The target is a GGDEF domain-containing protein from Streptomyces, and the sequence used here may be only one domain of it. GGDEF domains are best known for making the bacterial signalling molecule cyclic di-GMP.

Target sequence: MGDSHTHGLAVLFFALRDFKAINTRFGHDAGDGVLVEVARRLGEAVRDGDTVARYGGDEFVVLADGLDAAGAHTAAVWMQDRIHLPIPLGDQTVRMHAGVGIAWAQCGTAPADILRAARGFSS

The binder is a 79-residue minibinder.

Starting binder: MDIKELRKLFEELINNGTKESKEKFSDELEKFLKEEGYDVTVKVSKDGKKIDVDFKDKKQYRDFFKFFLKNLLGIEIIK

Modelled complex:
Amino acid sequence: MGDSHTHGLAVLFFALRDFKAINTRFGHDAGDGVLVEVARRLGEAVRDGDTVARYGGDEFVVLADGLDAAGAHTAAVWMQDRIHLPIPLGDQTVRMHAGVGIAWAQCGTAPADILRAARGFSS
Amino acid sequence: MDIKELRKLFEELINNGTKESKEKFSDELEKFLKEEGYDVTVKVSKDGKKIDVDFKDKKQYRDFFKFFLKNLLGIEIIK
């Protein structure tokens, strides 16, 4: 039965809230620094074999294999907390909040549909 | 049938997705993936609104998802 195993690939979609404000307040070089630091933190948070990708300007995707629903939720919260830690910007720090959506990639469903579902956490 | 042509068909699909364009992309994607050694079926859903991609091996689906991000969406893989 499908319920005795984790199914598919967990797709975690992160979107930074109010990232435009960082660019407005501190300039685009600072915004780029925030994106680099978020990418670094996500890269450290995932296991070998997982994938981290920059989906858009302030959006990131994590593909995590081998997690059940509880595990994916725990990983998502852990990654949100990592992103929320203070980010140095010169002699200042900022805190970013990321929204996260989780969808399960299953055989038979196109990646575009899974990404749309995970991203749709804002609807 | 190379990645560049497949990407072009994908871009046409997302911009002007008709049942016919979905069927063409689905046929070419299935052909491409089978030539790459994947055991896969790609078909347009009955209502014509979605493309279903059915891999028999979970690992092959994971590899395809990464391929999709990198090669069809052009997304930077960080790790």

Every pose and every change in binding described below was computed; none was measured.

In its modelled pose, the starting binder met the target in two ways. One face of its third helix carried Tyr61, Arg62, Phe64, Phe65, Phe68 and Leu69. Phe65 sat deepest, among the target's Leu9, Val11, Leu63, Ala105, Pro111, Ile114 and Leu115. The binder's tail, Ile75 to Lys79, ran beside the target's strand residues 51 to 54, with backbone hydrogen bonds from Glu76, Ile78 and Lys79. Val53, on a binder strand, added a smaller contact near the target's Gly108 and Ala110. Each round below made two swaps in the incumbent, the best design so far.

## Round 1: positions 61 and 73

The swaps were valine in place of Tyr61 and tyrosine in place of Leu73. Tyr61 lay against the target's Ala105 and Gln106, and its side chain hydrogen-bonded to the backbone of Thr109. Leu73 only grazed the target's Tyr55 and Leu115.

With both swaps, this binder was predicted to grip the target far worse, so the incumbent stayed. The model no longer gave a trustworthy placement, so there are no new contacts to read. Valine has neither tyrosine's ring nor its hydroxyl, which probably contributed, though Tyr73 changed at the same time.

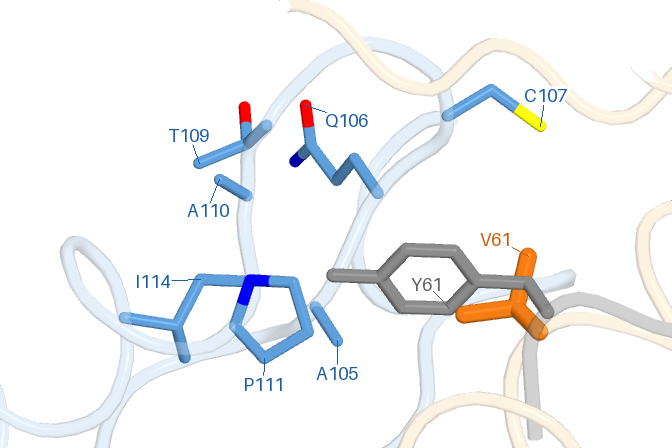
Valine in place of Tyr61, with the old side chain in gray, the new one in orange and the target's Ala105, Gln106, Cys107, Thr109, Ala110, Pro111 and Ile114 in blue. The close-ups each come from a single predicted structure, whose polar contacts are dashed; the text goes by what most predictions agree on, which may be fewer bonds.

## Round 2: positions 51 and 58

Here tyrosine took the place of Ile51 and glutamate the place of Lys58. Ile51 had a slight contact with the target's Ala110; Lys58 had no lasting one.

The double mutation was predicted to compromise affinity for the target, and the incumbent was kept. Tyr51 made light contact with the target's Thr109, Ala110 and Asp113, while Glu58 skimmed Met1 and His7. The binder's Tyr61 also gained a hydrogen bond to the backbone of the target's Gln106. These small additions do not explain the loss.

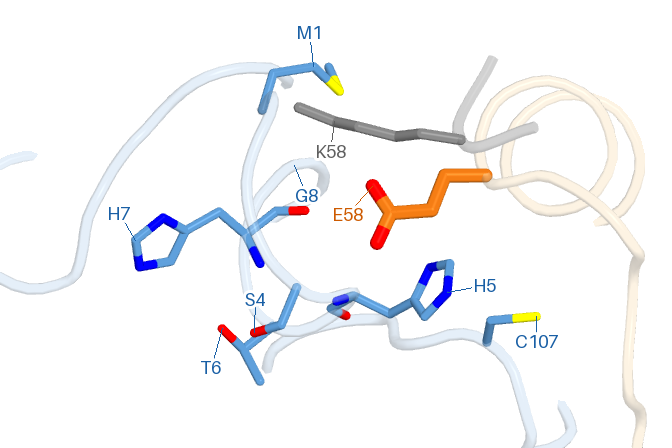
Glutamate in place of Lys58, near the target's Met1, Ser4, His5, Thr6, His7, Gly8 and Cys107.

## Round 3: positions 65 and 68

The swaps were proline in place of Phe65 and leucine in place of Phe68. Phe65 held the deep position described above, and Phe68 rested on the target's Pro111, Ala112 and Leu115.

The variant was annotated, by prediction, as strongly affinity-lowering. The incumbent stood. Again no reliable pose emerged. Proline is a poor fit within a helix and is smaller than phenylalanine, so it probably disturbed the helix as well as emptying the pocket; leucine's share cannot be separated.

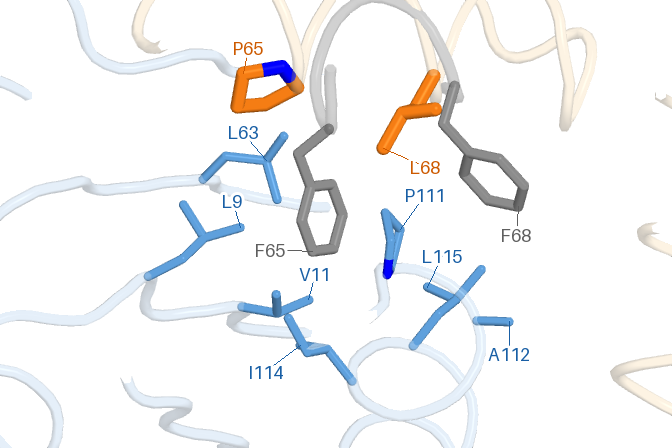
Proline in place of Phe65 and leucine in place of Phe68, with the target's Leu9, Val11, Leu63, Pro111, Ala112, Ile114 and Leu115.

## Round 4: positions 76 and 77

This round put methionine in place of Glu76 and threonine in place of Ile77. Glu76 paired with the target's Arg54 through backbone hydrogen bonding, and Ile77 lay against Thr51.

Together the swaps were predicted to weaken binding to the target, leaving the incumbent in place. Met76 touched Ala53 and Arg54 only lightly, without the backbone pairing, while Thr77 kept its contact with Thr51. Nearby, Ile78 lost contact with Arg54 and Lys79 with Val52, though Ile75 gained one with Arg54. The looser tail may account for the loss.

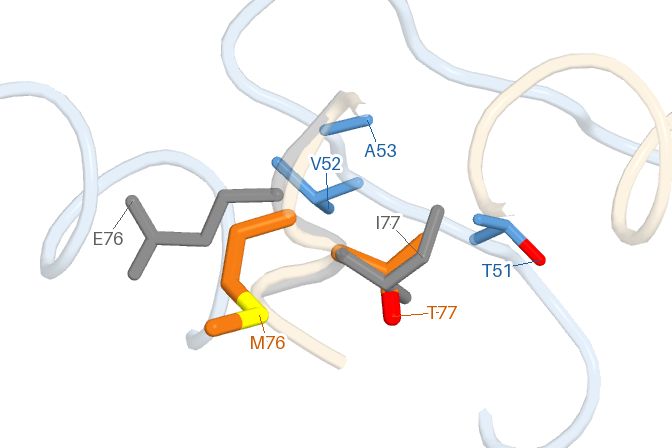
Threonine in place of Ile77 and methionine in place of Glu76, beside the target's Thr51, Val52 and Ala53.

## Round 5: positions 52 and 53

Glutamate replaced Asp52 and proline replaced Val53. Asp52 made slight contact with the target's Gly108. Val53 formed a backbone hydrogen bond with Gly108 and nestled against Ala110.

The variant's predicted affinity probably rose above the incumbent's, so both swaps were carried forward. Glu52 still touched Gly108 lightly. Pro53 lay against Thr109 and Ala110, without the backbone hydrogen bond. Proline is poorly suited to backbone pairing, so that loss is unsurprising, but the contacts do not show why the pair gained overall.

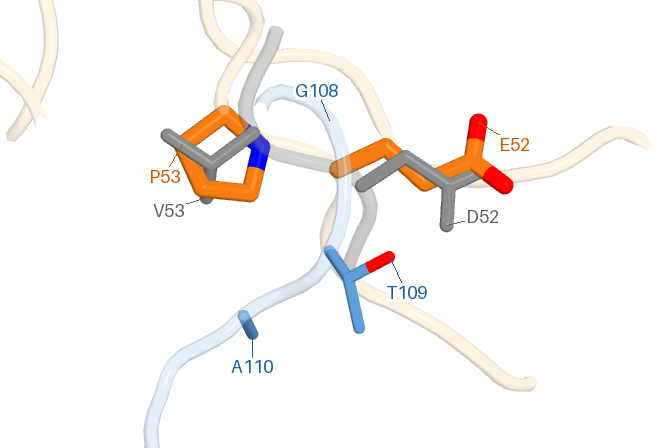
Proline in place of Val53 and glutamate in place of Asp52, near the target's Gly108, Thr109 and Ala110.

## Round 6: positions 64 and 69

The swaps were valine in place of Phe64, which covered the target's Pro111, and phenylalanine in place of Leu69, which sat against Leu63 and Leu115.

For this binder, the pair was predicted to hinder binding severely, and the incumbent held. Val64 lost its hold on Pro111. Phe69 moved onto Thr51, Ala53, Val61 and Leu63, while the binder's Phe65 and Phe68 both lost Leu115, and Lys66 lost Thr51. A likely reason is size: one side chain too small, the other too bulky for its neighbors.

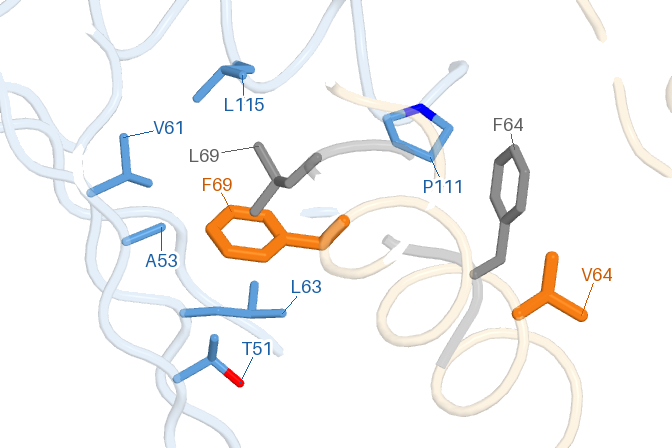
Phenylalanine in place of Leu69 and valine in place of Phe64, with the target's Thr51, Ala53, Val61, Leu63, Pro111 and Leu115.

## Round 7: positions 68 and 78

Valine took the place of Phe68, which still covered the target's Pro111, Ala112 and Leu115. Glutamate took the place of Ile78, which lay among Ala39, Val52, Ala53, Arg54 and Phe60 and shared backbone hydrogen bonding with Val52.

With these swaps, this binder was predicted to grip the target far worse; the incumbent stayed. Val68 kept only Pro111. Glu78 kept the backbone pairing and most neighbors but lost Phe60. Placing a charge among largely greasy residues probably cost binding, as may the smaller side chain at 68.

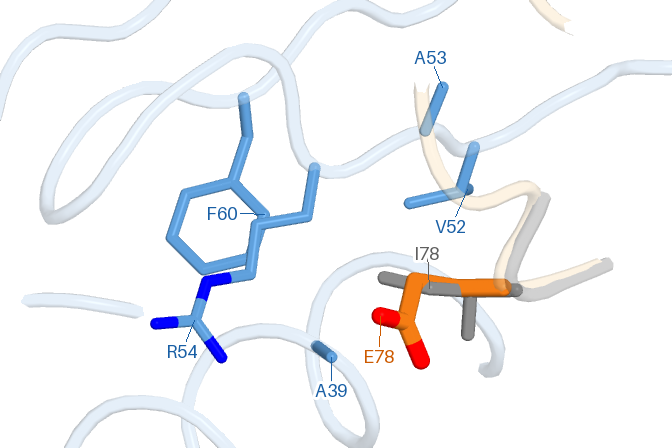
Glutamate in place of Ile78, among the target's Ala39, Val52, Ala53, Arg54 and Phe60.

## Round 8: positions 62 and 65

Asparagine replaced Arg62, which lay along the target's Leu9 and Asp65 and formed a salt bridge with Asp65. Methionine replaced Phe65, still in its deep pocket.

The double mutation was predicted to compromise affinity, so the incumbent remained. Asn62 kept Leu9 and hydrogen-bonded to Asp65. Met65 reached only Leu9, Leu63 and Pro111, having lost Val11, Ala105, Ile114 and Leu115. Elsewhere, Lys50 gained Asp113, and Pro53 exchanged Thr109 for Pro111. Methionine, lacking an aromatic ring, probably filled the pocket less well.

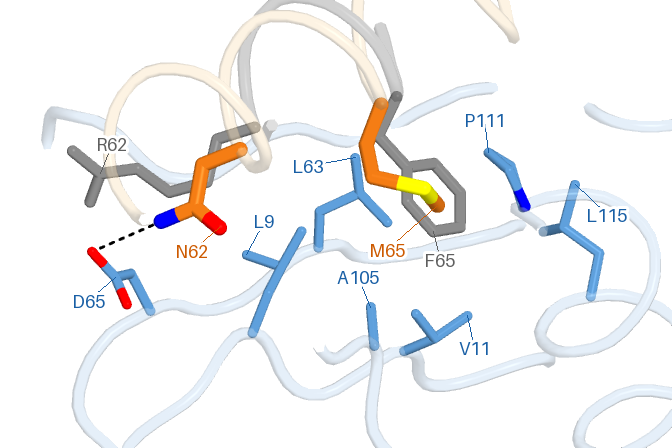
Methionine in place of Phe65 and asparagine in place of Arg62, with the target's Leu9, Val11, Leu63, Asp65, Ala105, Pro111 and Leu115.

## Round 9: positions 10 and 58

The swaps were tyrosine in place of Phe10, on the first helix and without lasting target contact, and methionine in place of Lys58, which grazed the target's Gly8 and Cys107.

The variant was annotated, by prediction, as affinity-enhancing, and both swaps joined the incumbent. Tyr10 made slight contact with Ala112. Met58 settled against Gly8, Leu9, Gln106 and Cys107, and Tyr61 gained Leu9 and Thr109, while Phe65 lost Ala105. Uncharged, greasy methionine probably suited the ground near Leu9 better than lysine did.

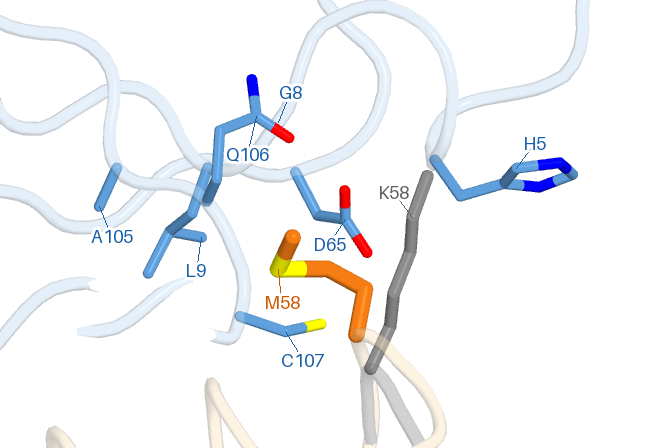
Methionine in place of Lys58, with the target's His5, Gly8, Leu9, Asp65, Ala105, Gln106 and Cys107.

## Round 10: positions 51 and 66

Tyrosine again replaced Ile51, which skimmed the target's Ala110, and arginine replaced Lys66, which lay against Thr51.

The pair was predicted to leave binding to the target essentially unchanged, so neither swap was carried forward. Tyr51 rested more firmly on Ala110, and Arg66 hydrogen-bonded to Thr51. Arginine preserved lysine's positive charge, which may be why so little changed.

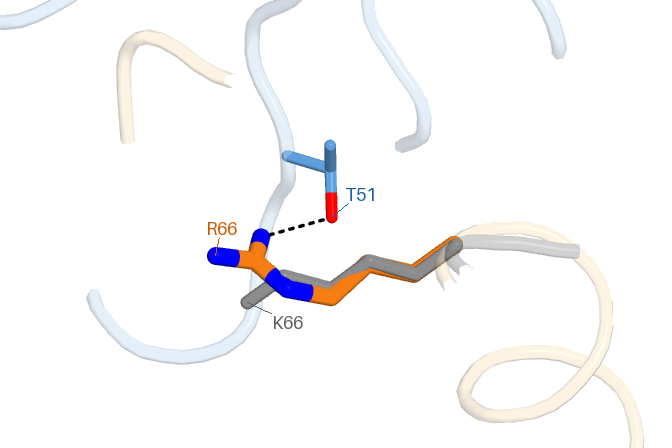
Arginine in place of Lys66, beside the target's Thr51.

## Round 11: positions 61 and 64

Leucine replaced both Tyr61 and Phe64. Tyr61 now touched the target's Leu9, Ala105, Gln106, Cys107 and Thr109, with its side-chain hydrogen bond to the backbone of Thr109. Phe64 covered Pro111.

The variant's predicted affinity probably sank far below the incumbent's, which was retained. Leu61 kept only Leu9 and Ala105, and the hydrogen bond vanished. Leu64 still met Pro111. Phe65 regained Ala105, but Met58 lost Gln106. Leucine's lack of a hydroxyl at 61 probably mattered.

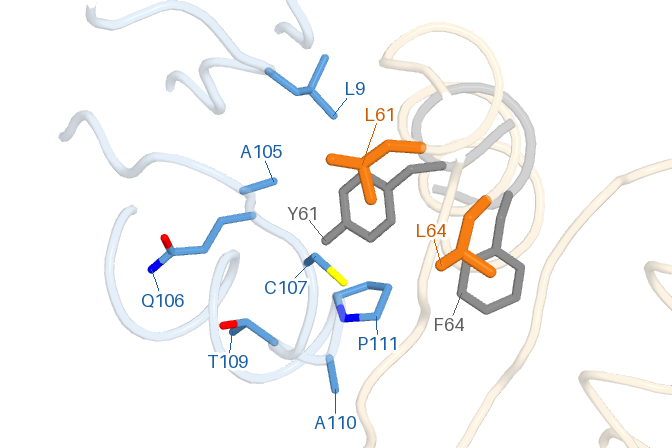
Leucine in place of Tyr61 and of Phe64, with the target's Leu9, Ala105, Gln106, Cys107, Thr109, Ala110 and Pro111.

## Round 12: positions 58 and 75

Glutamate replaced Met58, which lay against the target's Gly8, Leu9, Gln106 and Cys107. Asparagine replaced Ile75, which leaned on Tyr55.

For this binder, the pair was predicted to be roughly binding-neutral, and the incumbent stayed. Glu58 kept only Cys107, and Asn75 had no lasting contact. Tyr61 lost Leu9, while Lys66 and Ile77 lost Thr51. In exchange, Arg7 hydrogen-bonded to Tyr55, and Tyr10 lay against Ala110 and Ala112. Those gains may have offset the losses.

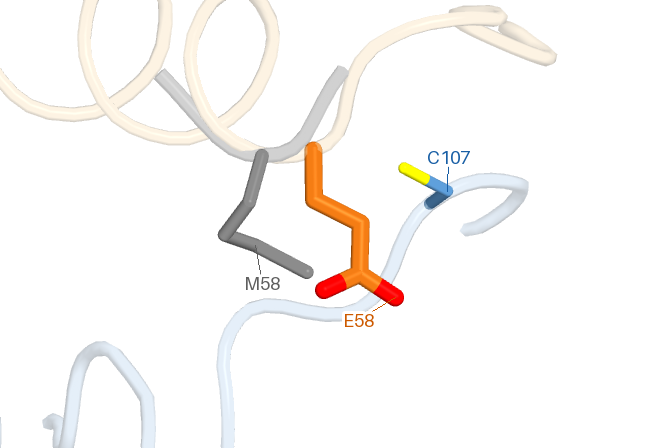
Glutamate in place of Met58 near the target's Cys107, with the old binder laid onto the new pose.

## Round 13: positions 61 and 69

Phenylalanine replaced Tyr61, and arginine replaced Leu69. Tyr61 had the contacts described in round 11, including its hydrogen bond; Leu69 sat against the target's Leu63 and Leu115.

With both swaps, this binder was predicted to grip the target far worse, so the incumbent stood. The pose was too uncertain to interpret contact by contact. Phe61 kept the ring but lost the hydroxyl, and Arg69 brought charge to a greasy patch; either or both could have done the damage.

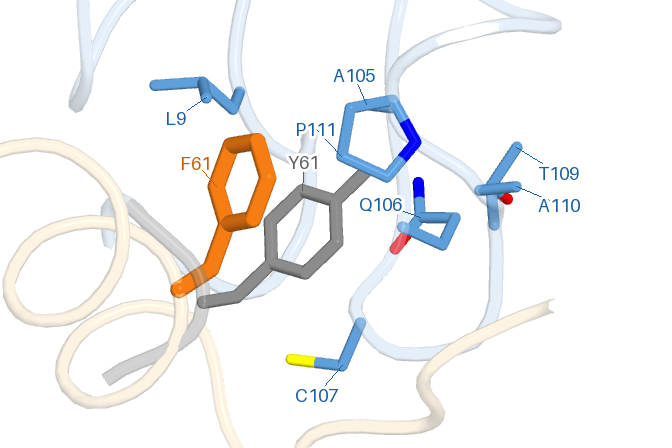
Phenylalanine in place of Tyr61, laid onto the earlier design's pose, with the target's Leu9, Ala105, Gln106, Cys107, Thr109, Ala110 and Pro111.

## Round 14: positions 55 and 62

Valine replaced Phe55, which skimmed the target's Cys107. Alanine replaced Arg62, which lay along Leu9 and held a salt bridge with Asp65.

The double mutation was predicted to boost affinity for the target, and both swaps were carried forward. Val55 lay more firmly against Cys107, and Ala62 kept Leu9 without the salt bridge. Lys50 and Glu52 gained Ala110, and Pro53 shifted from Ala110 to Gly108; Tyr61 lost Gln106 and Ile78 lost Ala53. Perhaps burying arginine's charge had cost more than its salt bridge returned.

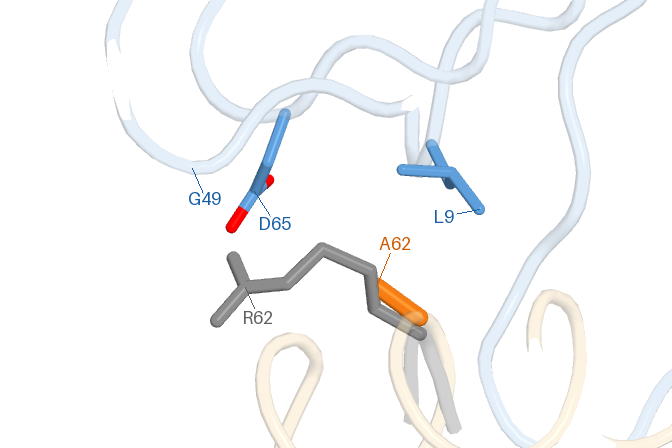
Alanine in place of Arg62, near the target's Leu9, Gly49 and Asp65.

## Round 15: positions 51 and 62

Tyrosine replaced Ile51, which lightly touched the target's Thr109, Ala110 and Pro111. Arginine replaced Ala62, which lay against Leu9.

The variant was annotated, by prediction, as strongly affinity-lowering, and the incumbent was kept. Tyr51 brushed Ala110 and Pro111, and Arg62 restored the salt bridge with Asp65. However, Met58 lost Asp65, Lys79 lost its salt bridge with Asp48, and Lys50 came near the target's like-charged Arg116. Those less favorable charge contacts may have outweighed the restored bridge.

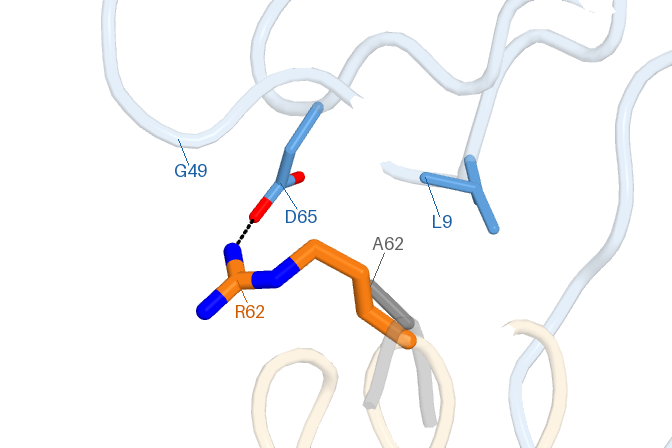
Arginine in place of Ala62, near the target's Leu9, Gly49 and Asp65.

## Round 16: positions 46 and 57

Proline replaced Lys46, which had no lasting target contact, and serine replaced Asp57, which grazed the target's Cys107.

The pair was predicted to leave binding to the target about unchanged, so the incumbent remained. Pro46 still made no lasting contact, and Ser57 still only grazed Cys107. Both positions probably lie too far toward the edge to matter much.

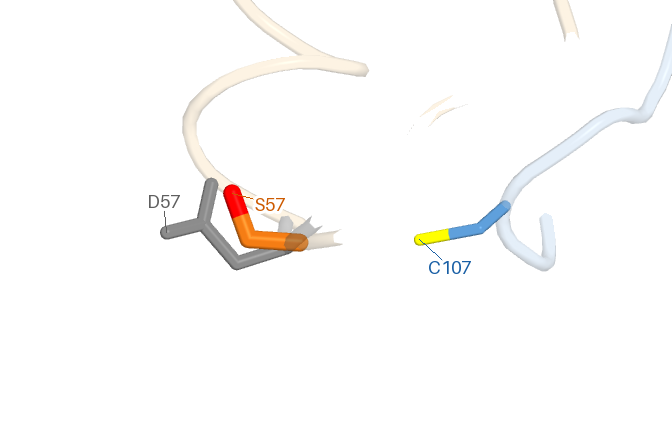
Serine in place of Asp57, near the target's Cys107.

## The best design and its lessons

The best design was the one from round 14, predicted to bind far better than the start. It carried Tyr10, Glu52, Pro53, Val55, Met58 and Ala62.

Final binder: MDIKELRKLYEELINNGTKESKEKFSDELEKFLKEEGYDVTVKVSKDGKKIEPDVKDMKQYADFFKFFLKNLLGIEIIK

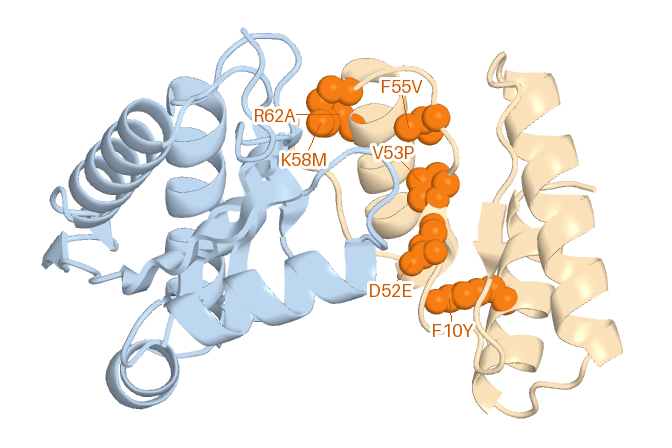
The whole final complex, with the target in pale blue, the binder in pale orange and the side chains that differ from the start as orange spheres.

The predictions favor a greasy, aromatic helix face against this target. Position 65 wants phenylalanine, which fills the pocket between the target's Leu9 and Leu115; proline and methionine both accompanied losses. Phenylalanine is also the safer choice at 64 and 68, and leucine at 69. Position 61 favors tyrosine, whose ring and hydroxyl both make contact: valine, leucine and phenylalanine each came with a large predicted loss, though always beside another swap.

At the tail, the predictions favor keeping the backbone pairing with the target's strand and a greasy residue at 78, rather than a charge. At 62, small alanine looks better than arginine, despite the salt bridge arginine can form with Asp65. Methionine at 58 arrived with a gain, but glutamate there later came out about even alongside another swap, so that preference is weak. Glu52 with Pro53, and Val55 with Ala62, were favored as pairs, and their separate shares remain unknown. Tyrosine at 51 never accompanied a gain. The main things to avoid are shrinking the aromatic core, placing charge in its greasy surroundings, and judging a swap by a single new salt bridge.